Designing a minibinder against an HD domain-containing protein

The target is an HD domain-containing protein from Eubacteriales: MNRVKQFINCVFAKITKKDMEFINNYLDENEKKILYKLPVYDLKHSVNVARDIYTNESEEEIKKNNLNHKEIVKSAILHDVGKIHTPLNVIDKSILVLLNNITKTKIKKYSDRNSKIYIFYNHGEEGYKILKEKGYDKEFLNIIRNHHNYKIQNKWLDILRKYDDRN

The starting binder is: MTREEAIERIVELLGEGDGYYSEEFIKELKKLLKKFKDSKDKELVKALKELIKEAEEVRKKKKKKKKKKK

Folding the sequences together gives this model.
């Protein structure tokens, strides 16, 4: 992927009326207050992931796997909420992706002294902390917490990661 | 300068606030590139070139947006 092209897309990200209507179908007012603290780029990413799941994953097939289509879509909308306390600008993300790649994730050792590096690797855990007191199921919280922990596998995570990787 | 020292410097730059509009941020990245451009570390050189290009595009876009507002 061309990093310059990805960067330009980040700068021009916009939340449309259709995006807000889509979110309204899944989140209540309190949840939206939390979600809308995300930077526009991250919010747009999360809505795009959720919309792709809504469009491309059959509700019938999801139900056959004892999963709930609406809950999977909702988890995609909320999956990056851990980023609300440490917003990352577009250059920050470019630096972090670059450093992660050239060090083979070893830059993680700087998490205790750099909050941007911390949140890059730990926004799943931070999202869990934000949501755990809000009445979500254990299973839902596990998805939020572990969406970047690839040692943990389940069908819900498989779906979320498939579309997260596309966006 | 070693690869590790360059990485440490980039981590320092990451922590110094809003880097993508700073002429100084781009200047520091160019200093790093200059030290490594003829080195065997092609991965680091390519990464620095891409980062500088991205930072320059953001700065250019922000200058355009500022002029349009005024």
């Amino acid at each position: 992927m061309n990093r310059v092209k990805q960067f330009i897309n980040c700068v021009f990200a916009k939340i449309t009326k259709k995006d807000m209507e889509f979110i309204n179908n899944y989140l209540d007012e309190n949840e939206k207050k939390i979600l809308y603290k995300l930077p526009v780029y991250d919010l747009k990413h999360s809505v795009n992931v959720a919309r792709d799941i809504y469009t491309n994953e059959s509700e019938e097939e999801i139900k056959k796997n004892n999963l709930n289509h609406k809950e999977i879509v909702k988890s995609a909308i909320l999956h990056d909420v851990g980023k609300i306390h440490t917003p990352l600008n577009v250059i920050d993300k470019s630096i972090l992706v670059l450093l992660n790649n050239i060090t083979k994730t070893k830059i993680k050792k700087y998490s205790d002294r750099n909050s941007k590096i911390y949140i890059f690797y730990n926004h799943g855990e931070e999202g869990y902390k934000i949501l755990k007191e809000k009445g979500y199921d254990k299973e839902f919280l596990n998805i939020i917490r572990n969406h970047h922990n690839y040692k943990i596998q389940n069908k819900w995570l498989d779906i979320l990661r498939k579309y997260d990787d596309r966006n | 300068m070693t690869r590790e020292e360059a990485i440490e410097r980039i981590v320092e730059l990451l922590g110094e606030g809003d880097g993508y509009y700073s002429e100084e941020f781009i200047k520091e990245l160019k200093k790093l590139l200059k030290k490594f451009k003829d080195s065997k570390d092609k991965e680091l050189v390519k990464a620095l070139k891409e980062l500088i290009k991205e930072a320059e595009e953001v700065r250019k876009k922000k200058k355009k947006k500022k002029k349009k507002k005024k």

Nothing here was measured in a lab; every structure and outcome is a computed prediction.

Q: Do the binder substitutions Y20M and E57D leave affinity intact?

A: Yes, predicted affinity is about the same. The binder's loop residue Y20 rests against target N89 and I91, whereas methionine finds no steady partner, so that ring seems dispensable. Neither acid at position 57, in helix 3, engages the target. The starting design remains the parent.

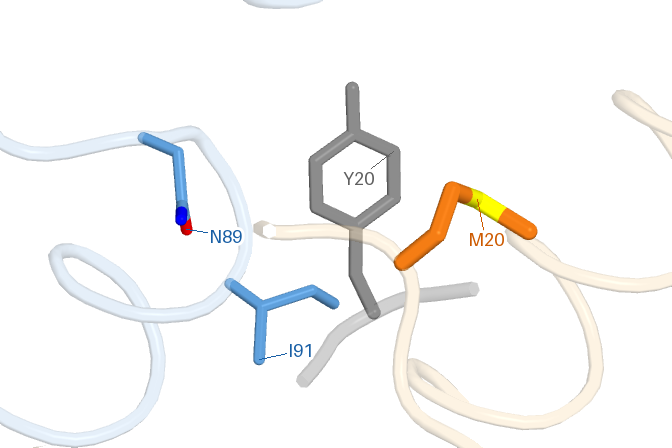
Y20M near target N89 and I91, with the old side chain gray, the new one orange and target residues blue. Each close-up shows one of several predicted models, with close polar atoms joined by dashes; the text goes by what most predictions agree on, which may be fewer bonds.

Q: With S39T and E50Q, would the binder hold on more firmly?

A: Yes, more firmly in the model. Loop position 39 stays clear of the target. In helix 3, E50 gives up a salt bridge to target R3, and glutamine only grazes that arginine and target L98. A neutral amide may suit the leucine's surroundings better, but the contacts do not explain the gain. This variant becomes the parent.

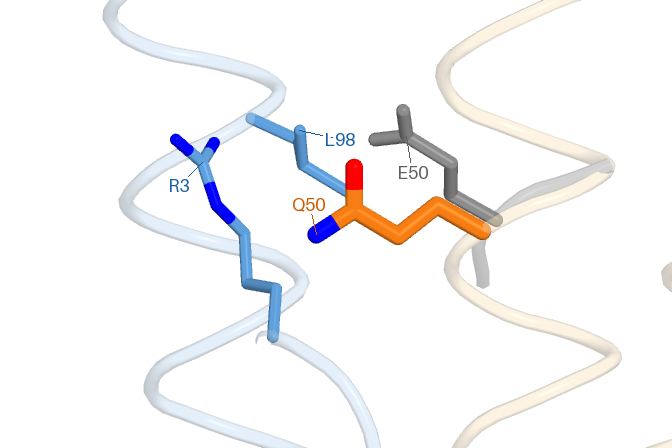
E50Q beside target R3 and L98.

Q: Do L51I and E54M, both in helix 3, weaken binding?

A: No, predicted binding looks unaffected. Isoleucine keeps the leucine's contacts with target I95 and L98 but loses target S94. Methionine trades the glutamate's hydrogen bond to S94 for packing against that serine and target V4, while still touching target F7. Gains and losses may cancel. The parent stays.

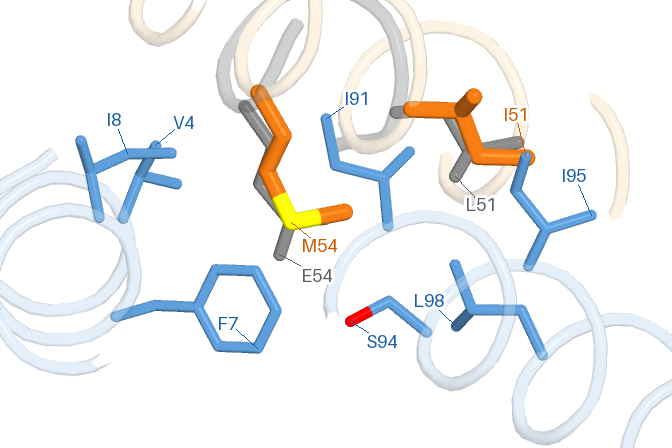
E54M and L51I facing target V4, F7, S94, I95 and L98.

Q: Do L14D, A47Y and K61I hurt binding?

A: Yes, severely: the prediction yields no reliable complex. In the parent, L14 of helix 1 nestles among target D92, I95, L96, K116 and I117. In helix 3, A47 meets target L98 and I102, and K61 meets target I8 and F12. Burying an acid near D92 is a plausible cause, though tyrosine could also crowd position 47.

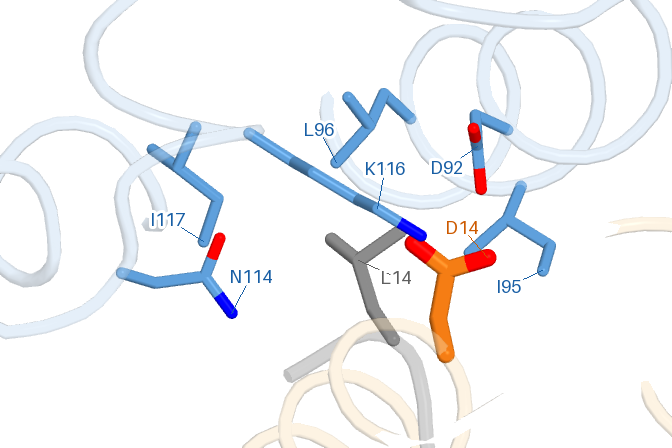
L14D among target D92, I95, L96, K116 and I117.

Q: Is there any benefit from R3L, F25Y and L44D?

A: None; together they are a large predicted liability. Binder R3 loses its hydrogen bond to the backbone of target I102, which a leucine side chain cannot make. In helix 2, tyrosine keeps the phenylalanine's contact with target I95 but loses I91. Aspartate 44 sets a charge against the greasy I102, which leucine only brushed. Any of these could contribute.

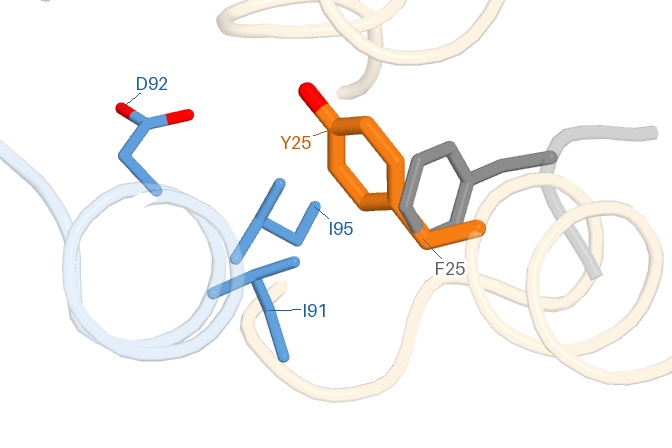
F25Y near target I91, D92 and I95.

Q: Do K46D, A47V and K62N, all in helix 3, leave affinity intact?

A: Yes, and predicted affinity actually increases. Positions 46 and 62 have no steady target contact before or after. Valine meets target L98 and I102 as alanine did, perhaps filling the space better, and binder E43 now reaches I102 too. No substitution is tested alone, so the credit is shared, and all three enter the parent.

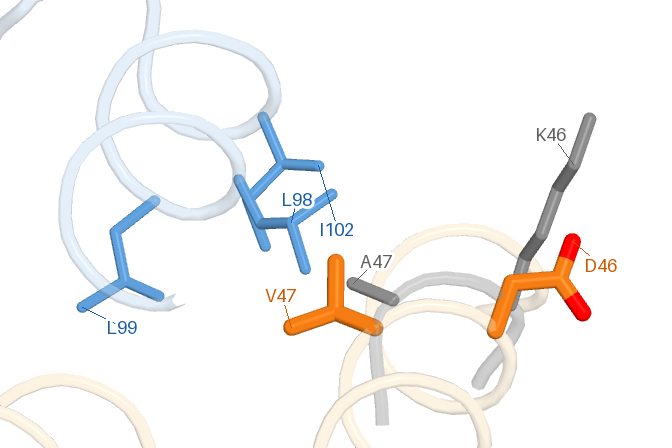
A47V and K46D near target L98, L99 and I102.

Q: With E54N and V58T, would the binder grip more firmly?

A: No, the modelled grip is weaker. The shorter asparagine touches target I8 but loses the glutamate's contact with target F7 and its hydrogen bond to S94. Threonine, more polar than valine, keeps target I91 but also leaves F7. Uncovering that ring probably matters.

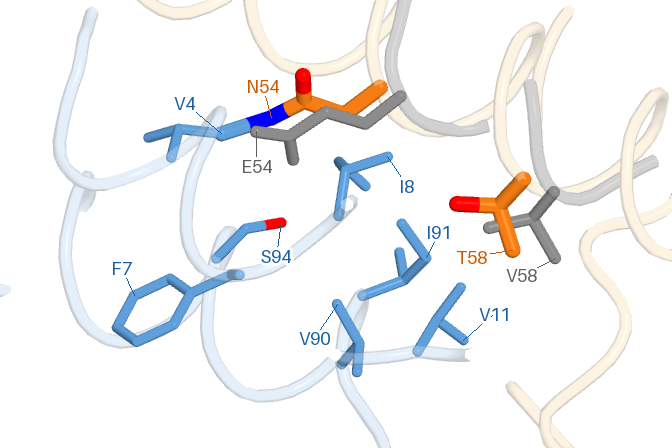
E54N and V58T near target F7, I8, I91 and S94.

Q: Does E54Y weaken binding?

A: Yes, predicted binding falls sharply. Tyrosine lies against target V4, F7 and S94, but the hydrogen bond to S94 disappears. Even new contacts from binder Y20 to target I91 and D92 do not compensate. The site seems to prefer a slender, polar side chain to a bulky ring.

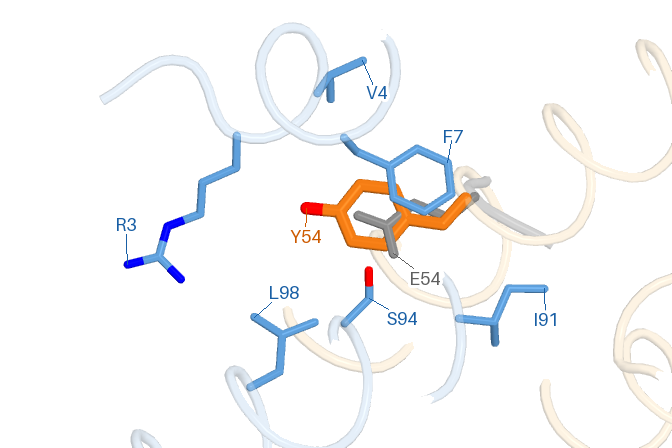
E54Y facing target V4, F7 and S94.

Q: Do L14D, E43W and L51Y hurt binding?

A: Yes, badly, with no trustworthy complex predicted. Large rings replace binder E43, beside target I102, and binder L51, beside target S94, I95 and L98, and may not fit. L14D has now accompanied this outcome twice, which casts suspicion on the aspartate without isolating it.

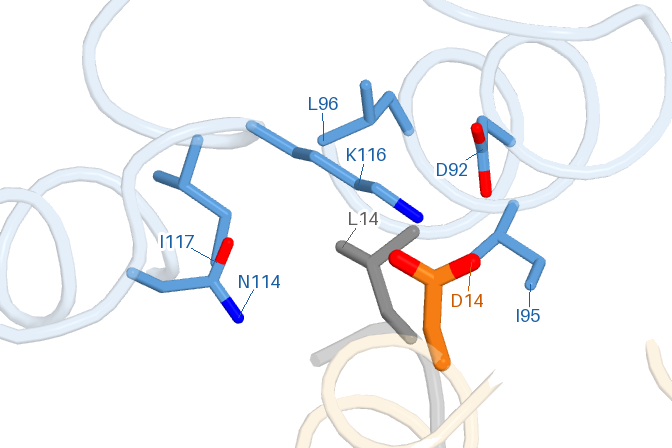
L14D near target D92, I95, L96, K116 and I117, with the variant overlaid on the parent's pose.

Q: Do L14H and K53I bring any benefit?

A: No, they carry a heavy predicted cost. Histidine gains a hydrogen bond to target D92 but loses the leucine's contact with target I117 and its backbone hydrogen bond to K116. In helix 3, isoleucine leans on target V4, which lysine only skimmed. A polar ring in a largely hydrophobic pocket is the likelier culprit.

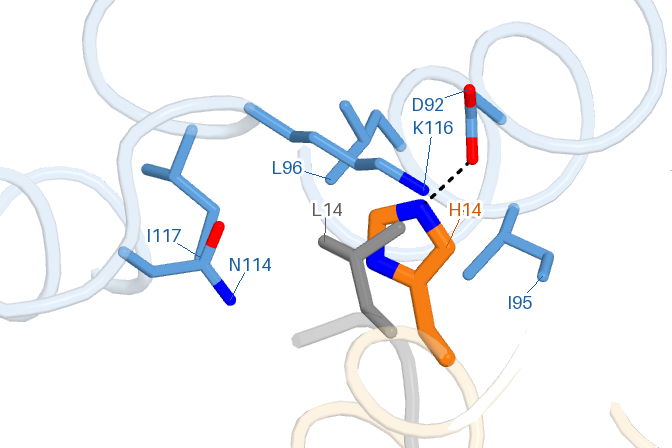
L14H among target D92, I95, L96, K116 and I117.

Q: Is affinity intact after L14Y, E54K and K61I?

A: No, predicted affinity drops, and the binder shifts on the target. Tyrosine keeps target I95, L96 and I117 and reaches L99, but leaves D92 and K116, its backbone bonding to N114 instead. Lysine 54 retains a hydrogen bond to target S94 but abandons F7. Position 61 swaps target F12 for a faint touch on I91. The larger residue at 14 may force the move.

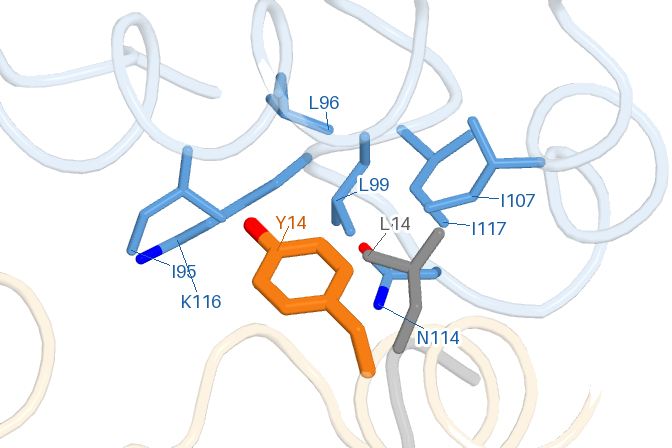
L14Y near target I95, L96, L99, N114 and I117, with the parent overlaid on the variant's pose.

Q: With E54M alone, would the binder hold on more firmly?

A: No, less firmly by prediction. Methionine spreads across target R3, V4, F7 and S94 but forfeits the hydrogen bond to that serine. It was tolerated alongside L51I in an earlier parent, so its cost appears to depend on context.

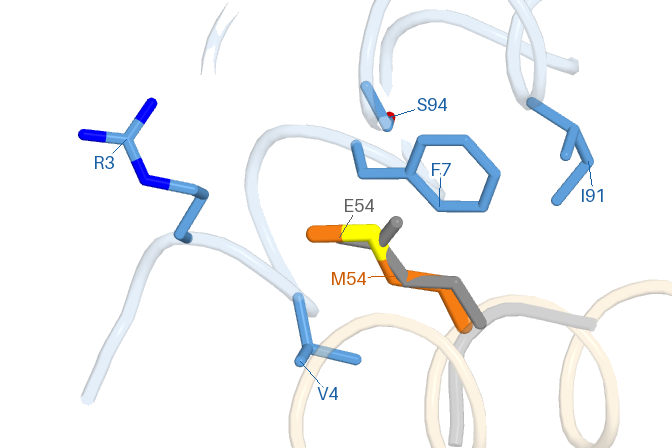
E54M facing target R3, V4, F7 and S94.

Q: Does E57I weaken binding?

A: No, it strengthens predicted binding. Glutamate here has no steady partner, and neither did aspartate earlier. Isoleucine reaches target F7, probably extending the hydrophobic cover that binder E54 and V58 give that ring. E57I is carried into the parent.

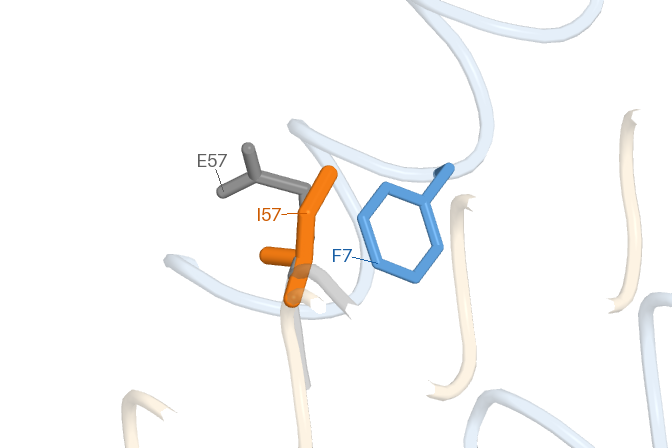
E57I beside target F7.

Q: Do F25H and V47I hurt binding?

A: Yes, greatly, according to the model. Histidine loses the phenylalanine's hold on target I91 and I95, while isoleucine keeps the valine's partners, target L98 and I102. That points toward position 25, although crowding at 47 cannot be excluded.

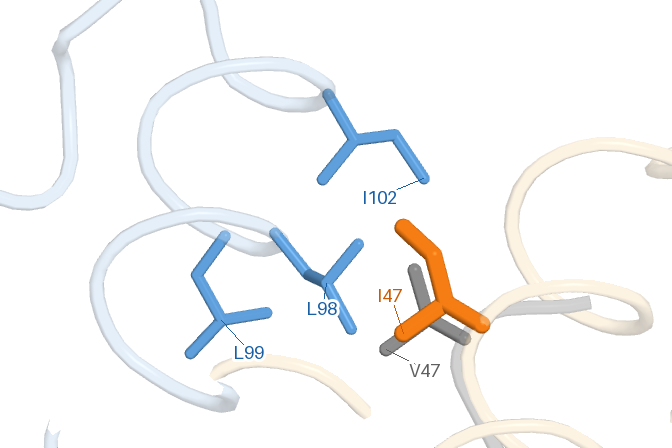
V47I near target L98, L99 and I102.

Q: Is anything gained from L44Y and E54F?

A: No, the pair is a major predicted liability. Tyrosine presses on target I102, which leucine hardly reached. Phenylalanine touches target F7 and S94 but cannot hydrogen-bond to the serine, and binder L51 loses S94 as well. This echoes E54Y, though L44Y may share the blame.

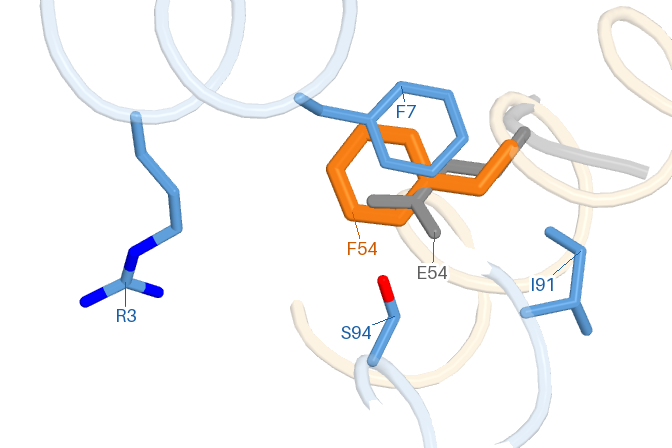
E54F near target F7, I91 and S94.

Q: Do Y21F and L44Q leave affinity intact?

A: No, predicted affinity falls steeply, and no dependable complex emerges. In the parent, the binder's loop residue Y21 lies across target N89, I91, D92 and I95 and hydrogen-bonds to D92. Phenylalanine lacks the hydroxyl likely needed for that bond. L44 scarcely meets the target, but glutamine there might unsettle the binder's own fold.

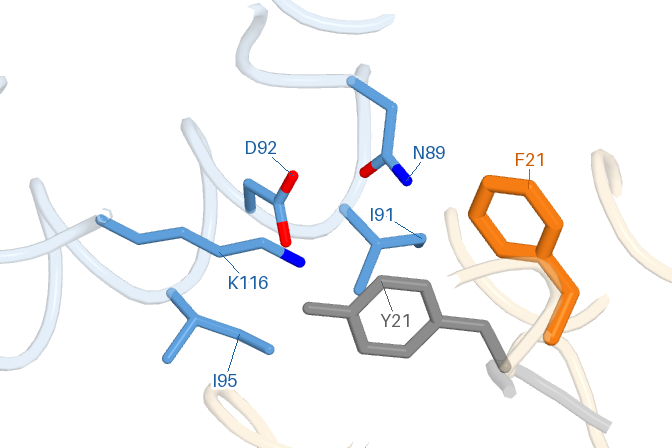
Y21F near target N89, I91, D92 and I95.

The best design carries S39T, K46D, A47V, E50Q, E57I and K62N. It is predicted to bind far better than the start, with a confidently modelled interface: MTREEAIERIVELLGEGDGYYSEEFIKELKKLLKKFKDTKDKELVDVLKQLIKEAEIVRKKNKKKKKKKK

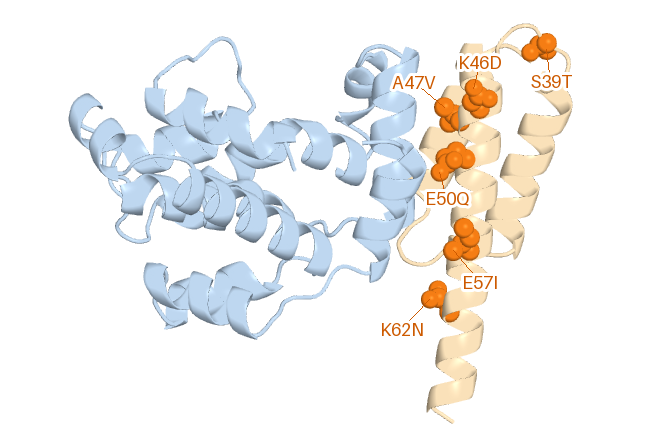
The final complex, with the target pale blue, the binder pale orange and side chains that differ from the start as orange spheres.

The predictions favor well-fitted hydrophobic side chains along the target helix running through I91, I95, L98, L99 and I102. On the binder, that means leucine at 14, phenylalanine at 25, valine at 47 and leucine or perhaps isoleucine at 51, with I7, I10 and V11 continuing the surface toward target T103 and Y110. Target F7 is best covered by binder I57 and V58.

They also favor keeping particular polar links: binder E54 to target S94, Y21 to target D92, and R3 to the backbone of target I102. Binder Y20 and the salt bridge from position 50 appear expendable. Avoid rings at binder position 54 and, on the evidence of combined substitutions only, charged or ring-bearing residues at 14, more polar rings at 25 and replacing L44. Touching more of this target does not by itself improve predicted binding.